The target is a DUF982 domain-containing protein from Rhizobiaceae.

Target sequence: MDPRYWSSCVHLRVPPNRLRKVRSTLQAAECLSEWPAAPGEAHLHAVRMCHAVLRHGAPRGVARDAFVLAAKEADIYMERRRRRRAN

Starting antibody, numbered sequentially along each chain: VH: EVQLVESGGGLVQPGGSLRLSCAASGFTYDNDSAHWVRQAPGKGLEWVAYIYFGTGNKYYADSVKGRFTISADTSKNTAYLQMNSLRAEDTAVYYCARDGIDEITDDYWIAYWGQGTLVTVSS VL: DIQMTQSPSSLSASVGDRVTITCRASQSIISYLAWYQQKPGKAPKLLIYSASTLQSGVPSRFSGSRSGTDFTLTISSLQPEDFATYYCQQHIMLPYTFGQGTKVEIK

In silico complex, binder last:
């Protein structure tokens, strides 16, 4: 459907109790358009990176990385369990 | 005033080649894009190709990938469409088009169109 | 790719009528939708971008609106010069895609 799907999604915890799973640059752009916090510098950067991927052919990873930073800025980023650590 | 002038259309046999040009004037911003959009006789609009002048990034409709190449000479504010291995279904009016831009909202939309140049691919 | 489904494919209306054309996106495009007018033998002309923003110089009888993935172009009082074909186009993601067009005939 959308060839800009990410290899790993981003998980959000949106107050009050909603969990969101973002799998693509287009989904990220939609989330950013209905942002639950006051937009900051990372939010604006994420919007621009999503547009760069969608309209100007930038690599999809730049949008994912920017979106993660925006989610951290808004304190809605949900850390997921990493791969198992070496013993 | 923004003006777009296409040239290079004409009659060509299947398998032939043509190069379209689109000269632009009246723009007041540097980082722009060019589009080619075509319209077969009696049919709707089909987006064909895109180039972003800032990076040279290019994108093509599946129907023309591998056969068409978009390019630009930014010193002349001119975009080009090299069309190879032409087929009857490529017969259309080819429009060059340019974006309107709102830097505050980071929004882009096709705002300006040339009058088109006709390409006819026929035996 | 994002498909744009436009309806109706044609309509006939009288001068002064309120005309509504709809366009549906196959997935979210937020508000990034443009409307174009094209008269026979002419290039398309931009009417509206970003769903509801009227291009400079376009008469105020044209308006656009969004409800989810459904978009509407409205002509509040049809004029003789509005005889044309109208296209929607999403401008959020390459490849850009157009609706199939709506031919408006004045009768």
């Amino acid at each position: 459907m959308d060839p800009r799907y990410w290899s790993s999604c981003v998980h959000l915890r949106v107050p009050p109790n909603r969990l969101r799973k973002v799998r693509s640059t287009l989904q990220a752009a939609e989330c950013l358009s209905e942002w639950p916090a006051a937009p900051g510098e990372a939010h604006l950067h994420a919007v621009r990176m999503c547009h760069a991927v969608l309209r100007h052919g930038a690599p999809r990873g730049v949008a994912r990385d920017a979106f993660v930073l925006a989610a951290k800025e808004a304190d809605i980023y949900m850390e997921r369990r990493r791969r198992r650590r070496a013993n | 005033e923004v003006q777009l002038v296409e040239s290079g259309g004409g009659l060509v046999q299947p398998g032939g080649s043509l190069r379209l040009s689109c000269a632009a004037s009246g723009f007041t911003y540097d980082n722009d894009s060019a589009h080619w959009v075509r319209q077969a006789p009696g049919k709707g609009l089909e987006w064909v190709a895109y180039i972003y002048f800032g990076t040279g990034n290019k994108y093509y409709a599946d129907s023309v990938k591998g056969r068409f190449t978009i390019s630009a000479d930014t010193s002349k504010n001119t975009a080009y469409l090299q069309m190879n291995s032409l087929r009857a279904e490529d017969t259309a009016v080819y429009y060059c088009a340019r974006d309107g831009i709102d830097e505050i909202t980071d929004d882009y939309w096709i705002a300006y169109w040339g009058q088109g140049t006709l390409v006819t691919v026929s035996s | 790719d994002i498909q744009m489904t436009q309806s109706p494919s044609s309509l006939s209306a009288s001068v002064g009528d309120r005309v509504t054309i709809t366009c549906r996106a196959s997935q979210s495009i937020i508000s990034y939708l443009a409307w174009y007018q094209q008269k026979p033998g002419k290039a398309p002309k931009l009417l509206i971008y970003s769903a509801s923003t009227l291009q400079s110089g376009v008469p105020s009888r044209f308006s656009g609106s969004r409800s989810g993935t459904d978009f509407t172009l409205t002509i509040s009082s049809l004029q003789p010069e509005d005889f044309a074909t109208y296209y929607c186009q999403q401008h959020i993601m390459l490849p850009y895609t157009f609706g199939q067009g709506t031919k408006v005939e004045i009768k």

All structures and binding changes here are a computational model's predictions, not observations.

Round 1 puts asparagine in place of heavy Tyr59, which grazes the target's Arg4 and Gly57, and arginine in place of light Tyr96, which grazes its Arg55. With this pair, predicted binding gets worse. No reliable pose emerges, though a new positive charge near Arg55 may be unwelcome.

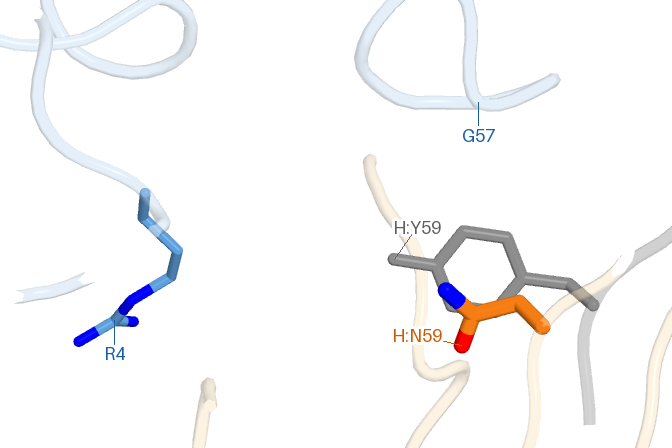
Asparagine in place of heavy Tyr59 with target Arg4 and Gly57, showing the old side chain in gray, the new in orange and the target in blue. Only one of the repeated predictions is pictured each time, with dashes for its possible hydrogen bonds; the text counts only contacts that most of the models share.

Round 2 tries aspartate in place of both heavy Ser33, which has no steady contact, and light His91, whose backbone hydrogen-bonds to target Arg55. Predicted binding deteriorates sharply versus the current lead, still the starting antibody. The pose is uncertain, so contacts cannot explain why.

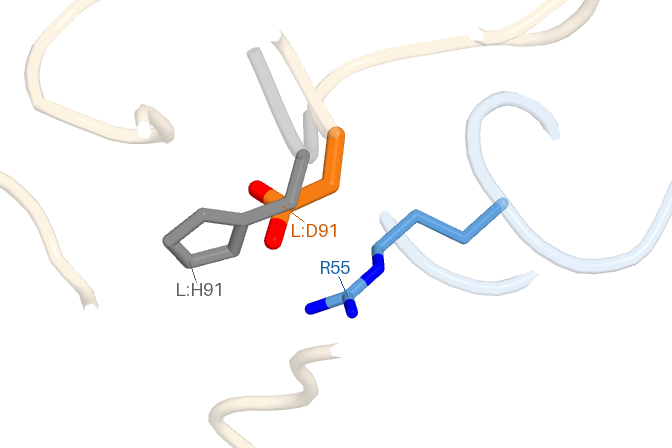
Aspartate in place of light His91, with target Arg55.

Round 3 puts leucine in place of heavy Tyr108, which rests against target His56, and aspartate in place of light Tyr32, which hydrogen-bonds to target His51 and leans on Arg55. In this model, the antibody appears worse at binding. It finds no dependable pose, perhaps because two contacting rings go at once.

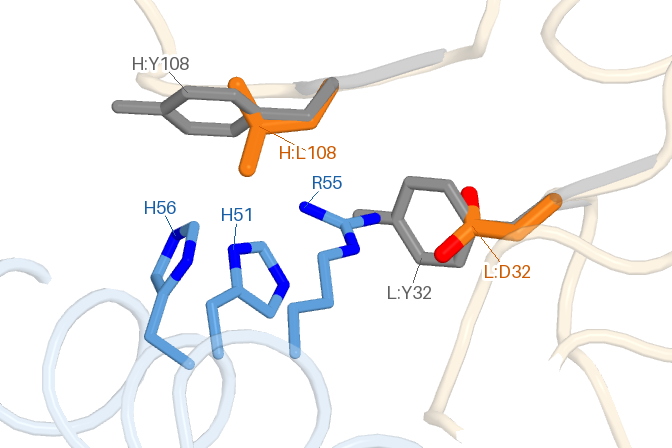
Leucine in place of heavy Tyr108 and aspartate in place of light Tyr32, overlaid on the earlier pose with target His51, Arg55 and His56.

Round 4 combines aspartate in place of heavy Ser33 with tyrosine in place of heavy Phe53; neither original touches the target steadily. This is likely a large setback. The pose is again unresolved. Heavy Asp33 has now appeared in two steep declines, making it a suspect, though never tested alone.

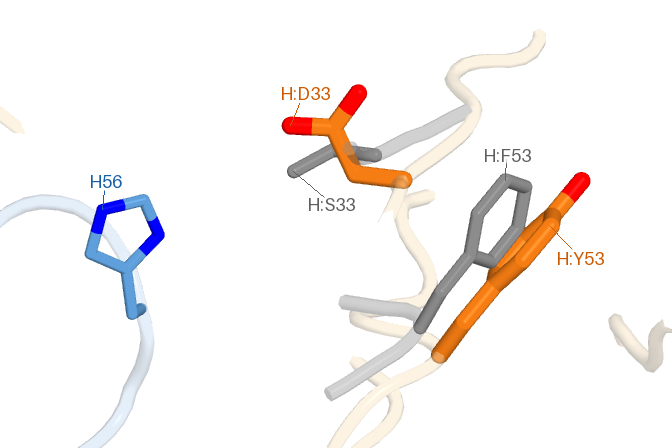
Aspartate in place of heavy Ser33 and tyrosine in place of heavy Phe53, overlaid on the earlier pose with target His56.

Round 5 puts glutamate in place of light Ile92, which nestles against target Leu26 and Leu54, and lysine in place of light Met93, which meets target Arg4 and Leu54. Predicted binding gets much worse. There is no trustworthy pose, but charged groups are costly to bury and probably suit this leucine patch poorly.

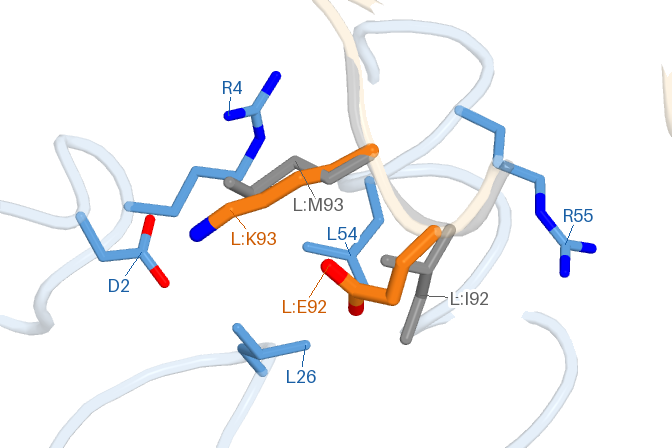
Glutamate in place of light Ile92 and lysine in place of light Met93, overlaid on the earlier pose with target Arg4, Leu26 and Leu54.

Round 6 tries glycine in place of heavy Asp106, in CDR-H3, which lies against target Arg48 and hydrogen-bonds to His51 and Arg55. Predicted binding improves, and this becomes the current lead. Glycine itself hardly meets the target, and a few contacts elsewhere disappear. However, heavy Ile104 now presses on target Leu44, and the backbones of heavy Ile104 and Thr105 hydrogen-bond to target Arg48 and His51, respectively. A small, flexible residue probably lets its neighbours settle against the helix.

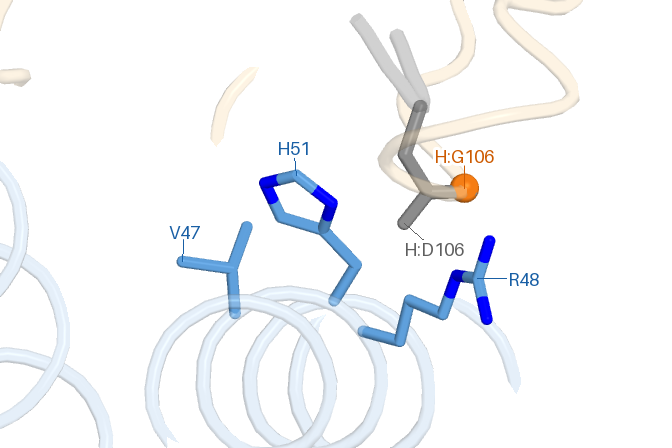
Glycine in place of heavy Asp106, with target Val47, Arg48 and His51.

Round 7 puts phenylalanine in place of light Ile92, now contacting target Leu26 and Arg55, and tryptophan in place of light Tyr96, which skims Arg55. The model leaves the antibody far worse at binding. The pose changes, with light Phe92 against target Leu44 and Arg48 and light Trp96 making no steady contact. The bigger rings may not fit the earlier arrangement.

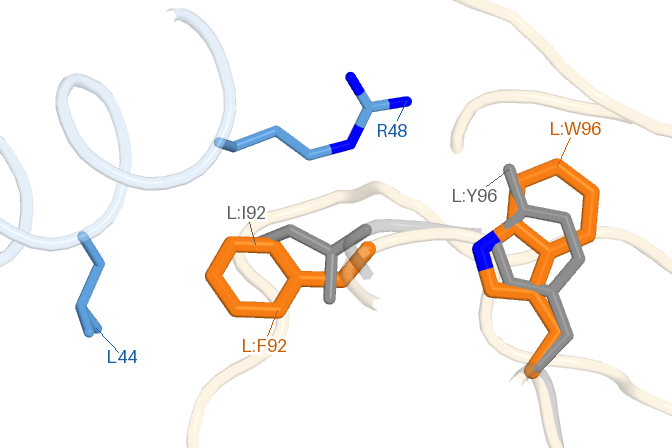
Phenylalanine in place of light Ile92 and tryptophan in place of light Tyr96, with the old binder overlaid on the new pose by target Leu44 and Arg48.

Round 8 puts threonine in place of heavy Tyr59, now hydrogen-bonded to the target's Gly57 backbone, and glutamine in place of light Tyr32, which packs and hydrogen-bonds with target His51. The pair is likely a setback. Both contacts vanish, as does heavy Asp107's salt bridge to target Arg55, despite some gains elsewhere. The replacements probably lack tyrosine's reach and flat surface.

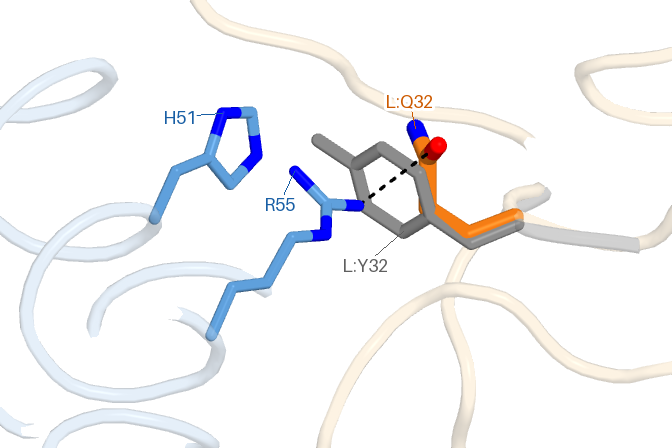
Glutamine in place of light Tyr32, with target His51 and Arg55.

Round 9 tries leucine in place of heavy Tyr50, a hydrogen-bond partner of target His56, and tyrosine in place of light Met93, which touches target Leu54. Predicted binding gets far worse, with no credible pose. Losing a hydroxyl or crowding the leucine patch could each contribute.

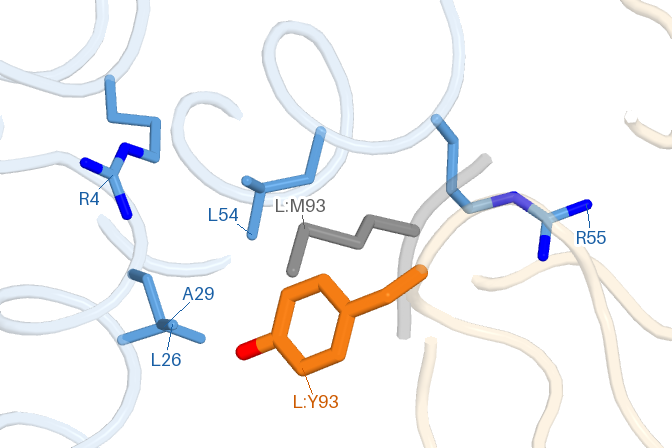
Tyrosine in place of light Met93, with target Arg4, Leu26 and Leu54.

Round 10 puts leucine in place of heavy Tyr59 and lysine in place of light Met93, the partners of target Gly57 and Leu54, respectively. Predicted binding deteriorates versus the current lead. The leucine makes no steady contact, while the lysine still touches Leu54 but sits near target Arg4. A lost hydrogen bond and like-charge repulsion are both plausible costs.

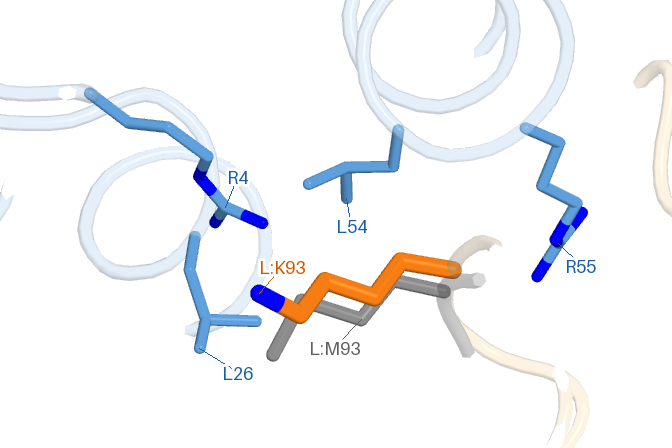
Lysine in place of light Met93, with target Arg4 and Leu54.

Round 11 puts arginine in place of light Ser28, which brushes target Leu26 and Glu30, and isoleucine in place of light His91, backbone-bonded to target Arg55. In this model, the antibody appears much worse at binding. Arginine might have paired with Glu30, but no firm pose emerges and the cause stays unclear.

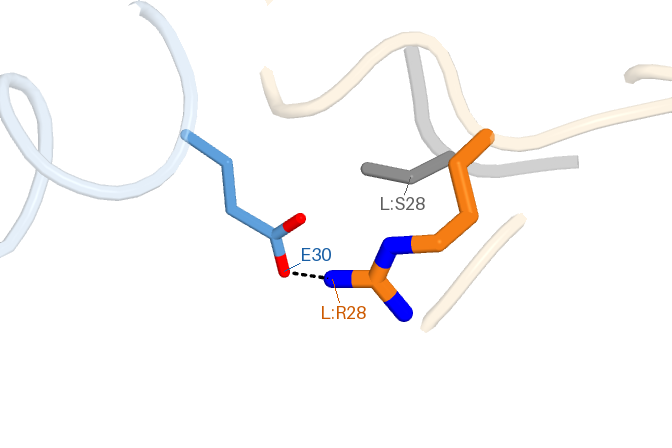
Arginine in place of light Ser28, with target Glu30.

Round 12 tries threonine in place of light Ser28, beside target Leu26 and Glu30, and leucine in place of light Met93, against target Leu54. This is likely an improvement, and both mutations join the current lead. Threonine packs against Leu26 and hydrogen-bonds to Glu30, a good match for its methyl and hydroxyl groups. Leucine touches the patch only lightly, and light Ile92 loses its backbone bond to target Arg55. Neither mutation can be credited alone.

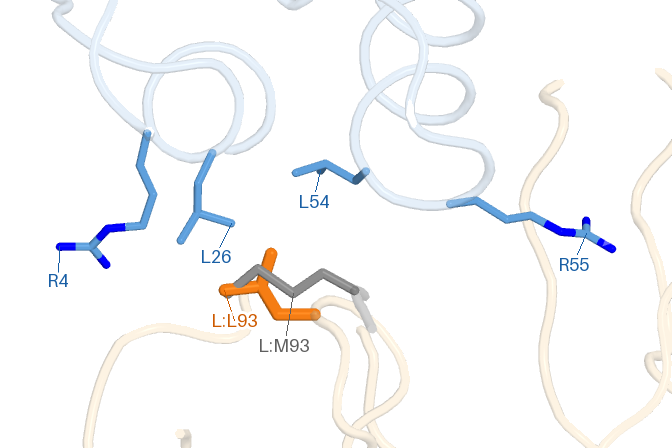
Leucine in place of light Met93, with target Leu26 and Leu54.

Round 13 restores aspartate in place of heavy Gly106, which only skims target Arg48, His51 and Arg55. Predicted binding gets worse. The aspartate's backbone hydrogen-bonds to His51, but heavy Asp107 loses its own such bond. This single reversal supports the idea that glycine helps by accommodating its neighbours.

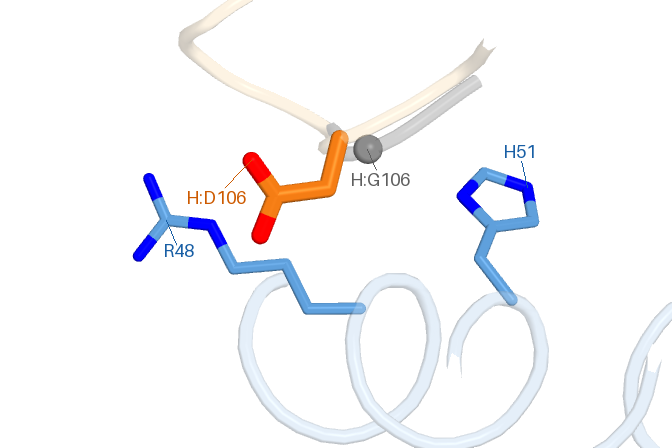
Aspartate in place of heavy Gly106, with target Arg48 and His51.

Round 14 puts tryptophan in place of light Leu93, in loose contact with target Leu26 and Leu54. Predicted binding deteriorates sharply. The ring packs against both leucines, but light Ile92 loses its hold on Leu54, suggesting that extra bulk displaces a useful neighbour.

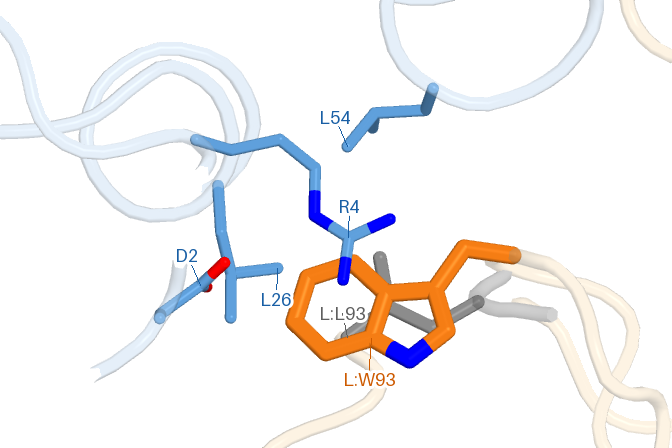
Tryptophan in place of light Leu93, with target Leu26 and Leu54.

Round 15 puts aspartate in place of heavy Tyr108 and glutamine in place of light Leu94, both now just grazing target Arg55. The model leaves the antibody better at binding, and both enter the current lead. The aspartate forms a salt bridge, a backbone hydrogen bond and packing contacts with Arg55, and hydrogen-bonds to target His56. The glutamine hydrogen-bonds to Arg55's backbone. Polar partners seem to suit this charged spot, though their separate contributions are unknown.

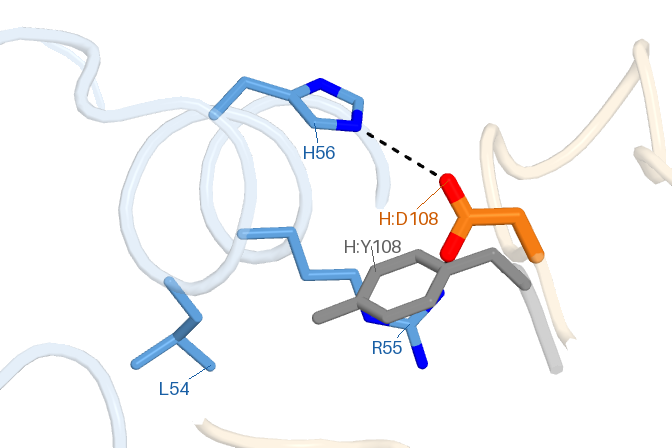
Aspartate in place of heavy Tyr108, with target Arg55 and His56.

Round 16 tries leucine in place of heavy Ile104, which packs against target Leu44 and backbone-bonds to Arg48, and valine in place of light Ile29, which has no steady contact. The pair is likely a wash and is not kept. Contacts at both positions are unchanged, as befits such similar side chains.

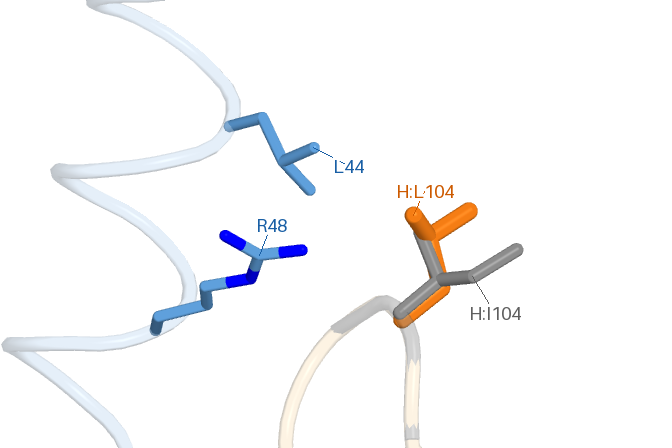
Leucine in place of heavy Ile104, with target Leu44 and Arg48.

Round 17 puts asparagine in place of heavy Tyr52, which leans on target His56, and tyrosine in place of heavy Gly106, which skims target Arg48, His51 and Arg55. Predicted binding gets worse. The asparagine hydrogen-bonds to His56 and the new tyrosine meets Arg48, but light Gln94 loses its bond to target Arg55. Either lost ring packing or a less flexible loop could be responsible.

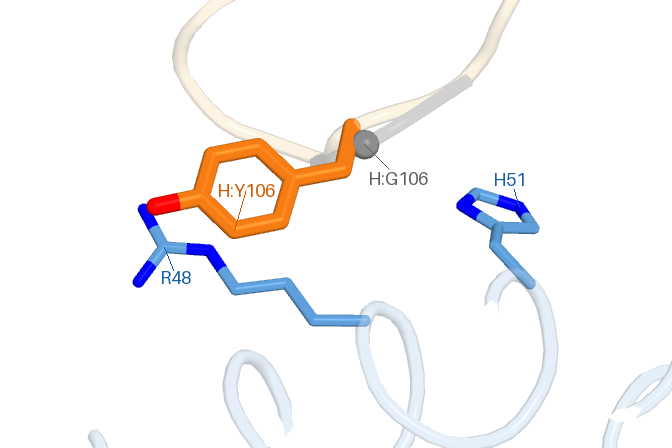
Tyrosine in place of heavy Gly106, with target Arg48 and His51.

The best design is the lead from round 15, carrying heavy Gly106 and Asp108 and light Thr28, Leu93 and Gln94. It has a confidently modelled interface and is predicted to bind far better than the starting antibody.

Final sequence: VH: EVQLVESGGGLVQPGGSLRLSCAASGFTYDNDSAHWVRQAPGKGLEWVAYIYFGTGNKYYADSVKGRFTISADTSKNTAYLQMNSLRAEDTAVYYCARDGIDEITGDDWIAYWGQGTLVTVSS VL: DIQMTQSPSSLSASVGDRVTITCRASQTIISYLAWYQQKPGKAPKLLIYSASTLQSGVPSRFSGSRSGTDFTLTISSLQPEDFATYYCQQHILQPYTFGQGTKVEIK

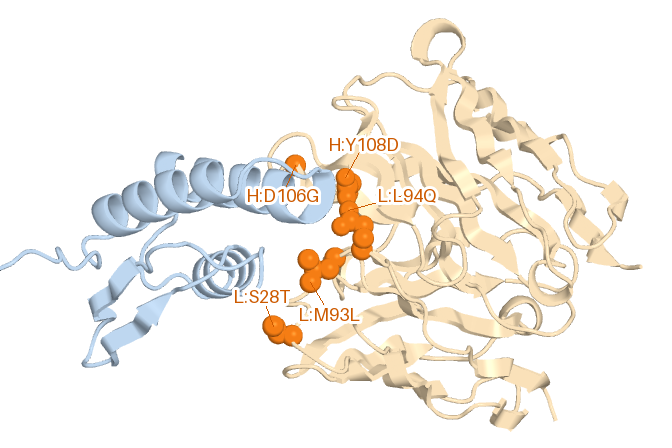
The whole final complex, with the target pale blue, the binder pale orange and side chains that differ from the start as orange spheres.

The predictions favor surrounding the target's Arg55 with acidic and polar partners: heavy Asp107 and Asp108, light Gln94 and the backbone of light His91. They favor keeping tyrosines at heavy 50 and 52 for target His56, heavy 59 for Gly57 and light 32 for His51. Glycine suits heavy 106, with isoleucine or leucine at heavy 104 against target Leu44. The target's Leu26 and Leu54 patch prefers medium-sized aliphatic residues at light 92 and 93, with light Thr28 and Ile30 reaching target Glu30 at its edge.

The clearest things to avoid, in this model, are tryptophan at light 93 and a return to aspartate at heavy 106. Evidence from paired mutations also warns against charges or other large rings at light 92 and 93, aspartate at heavy 33, and replacing light His91 or the contacting tyrosines.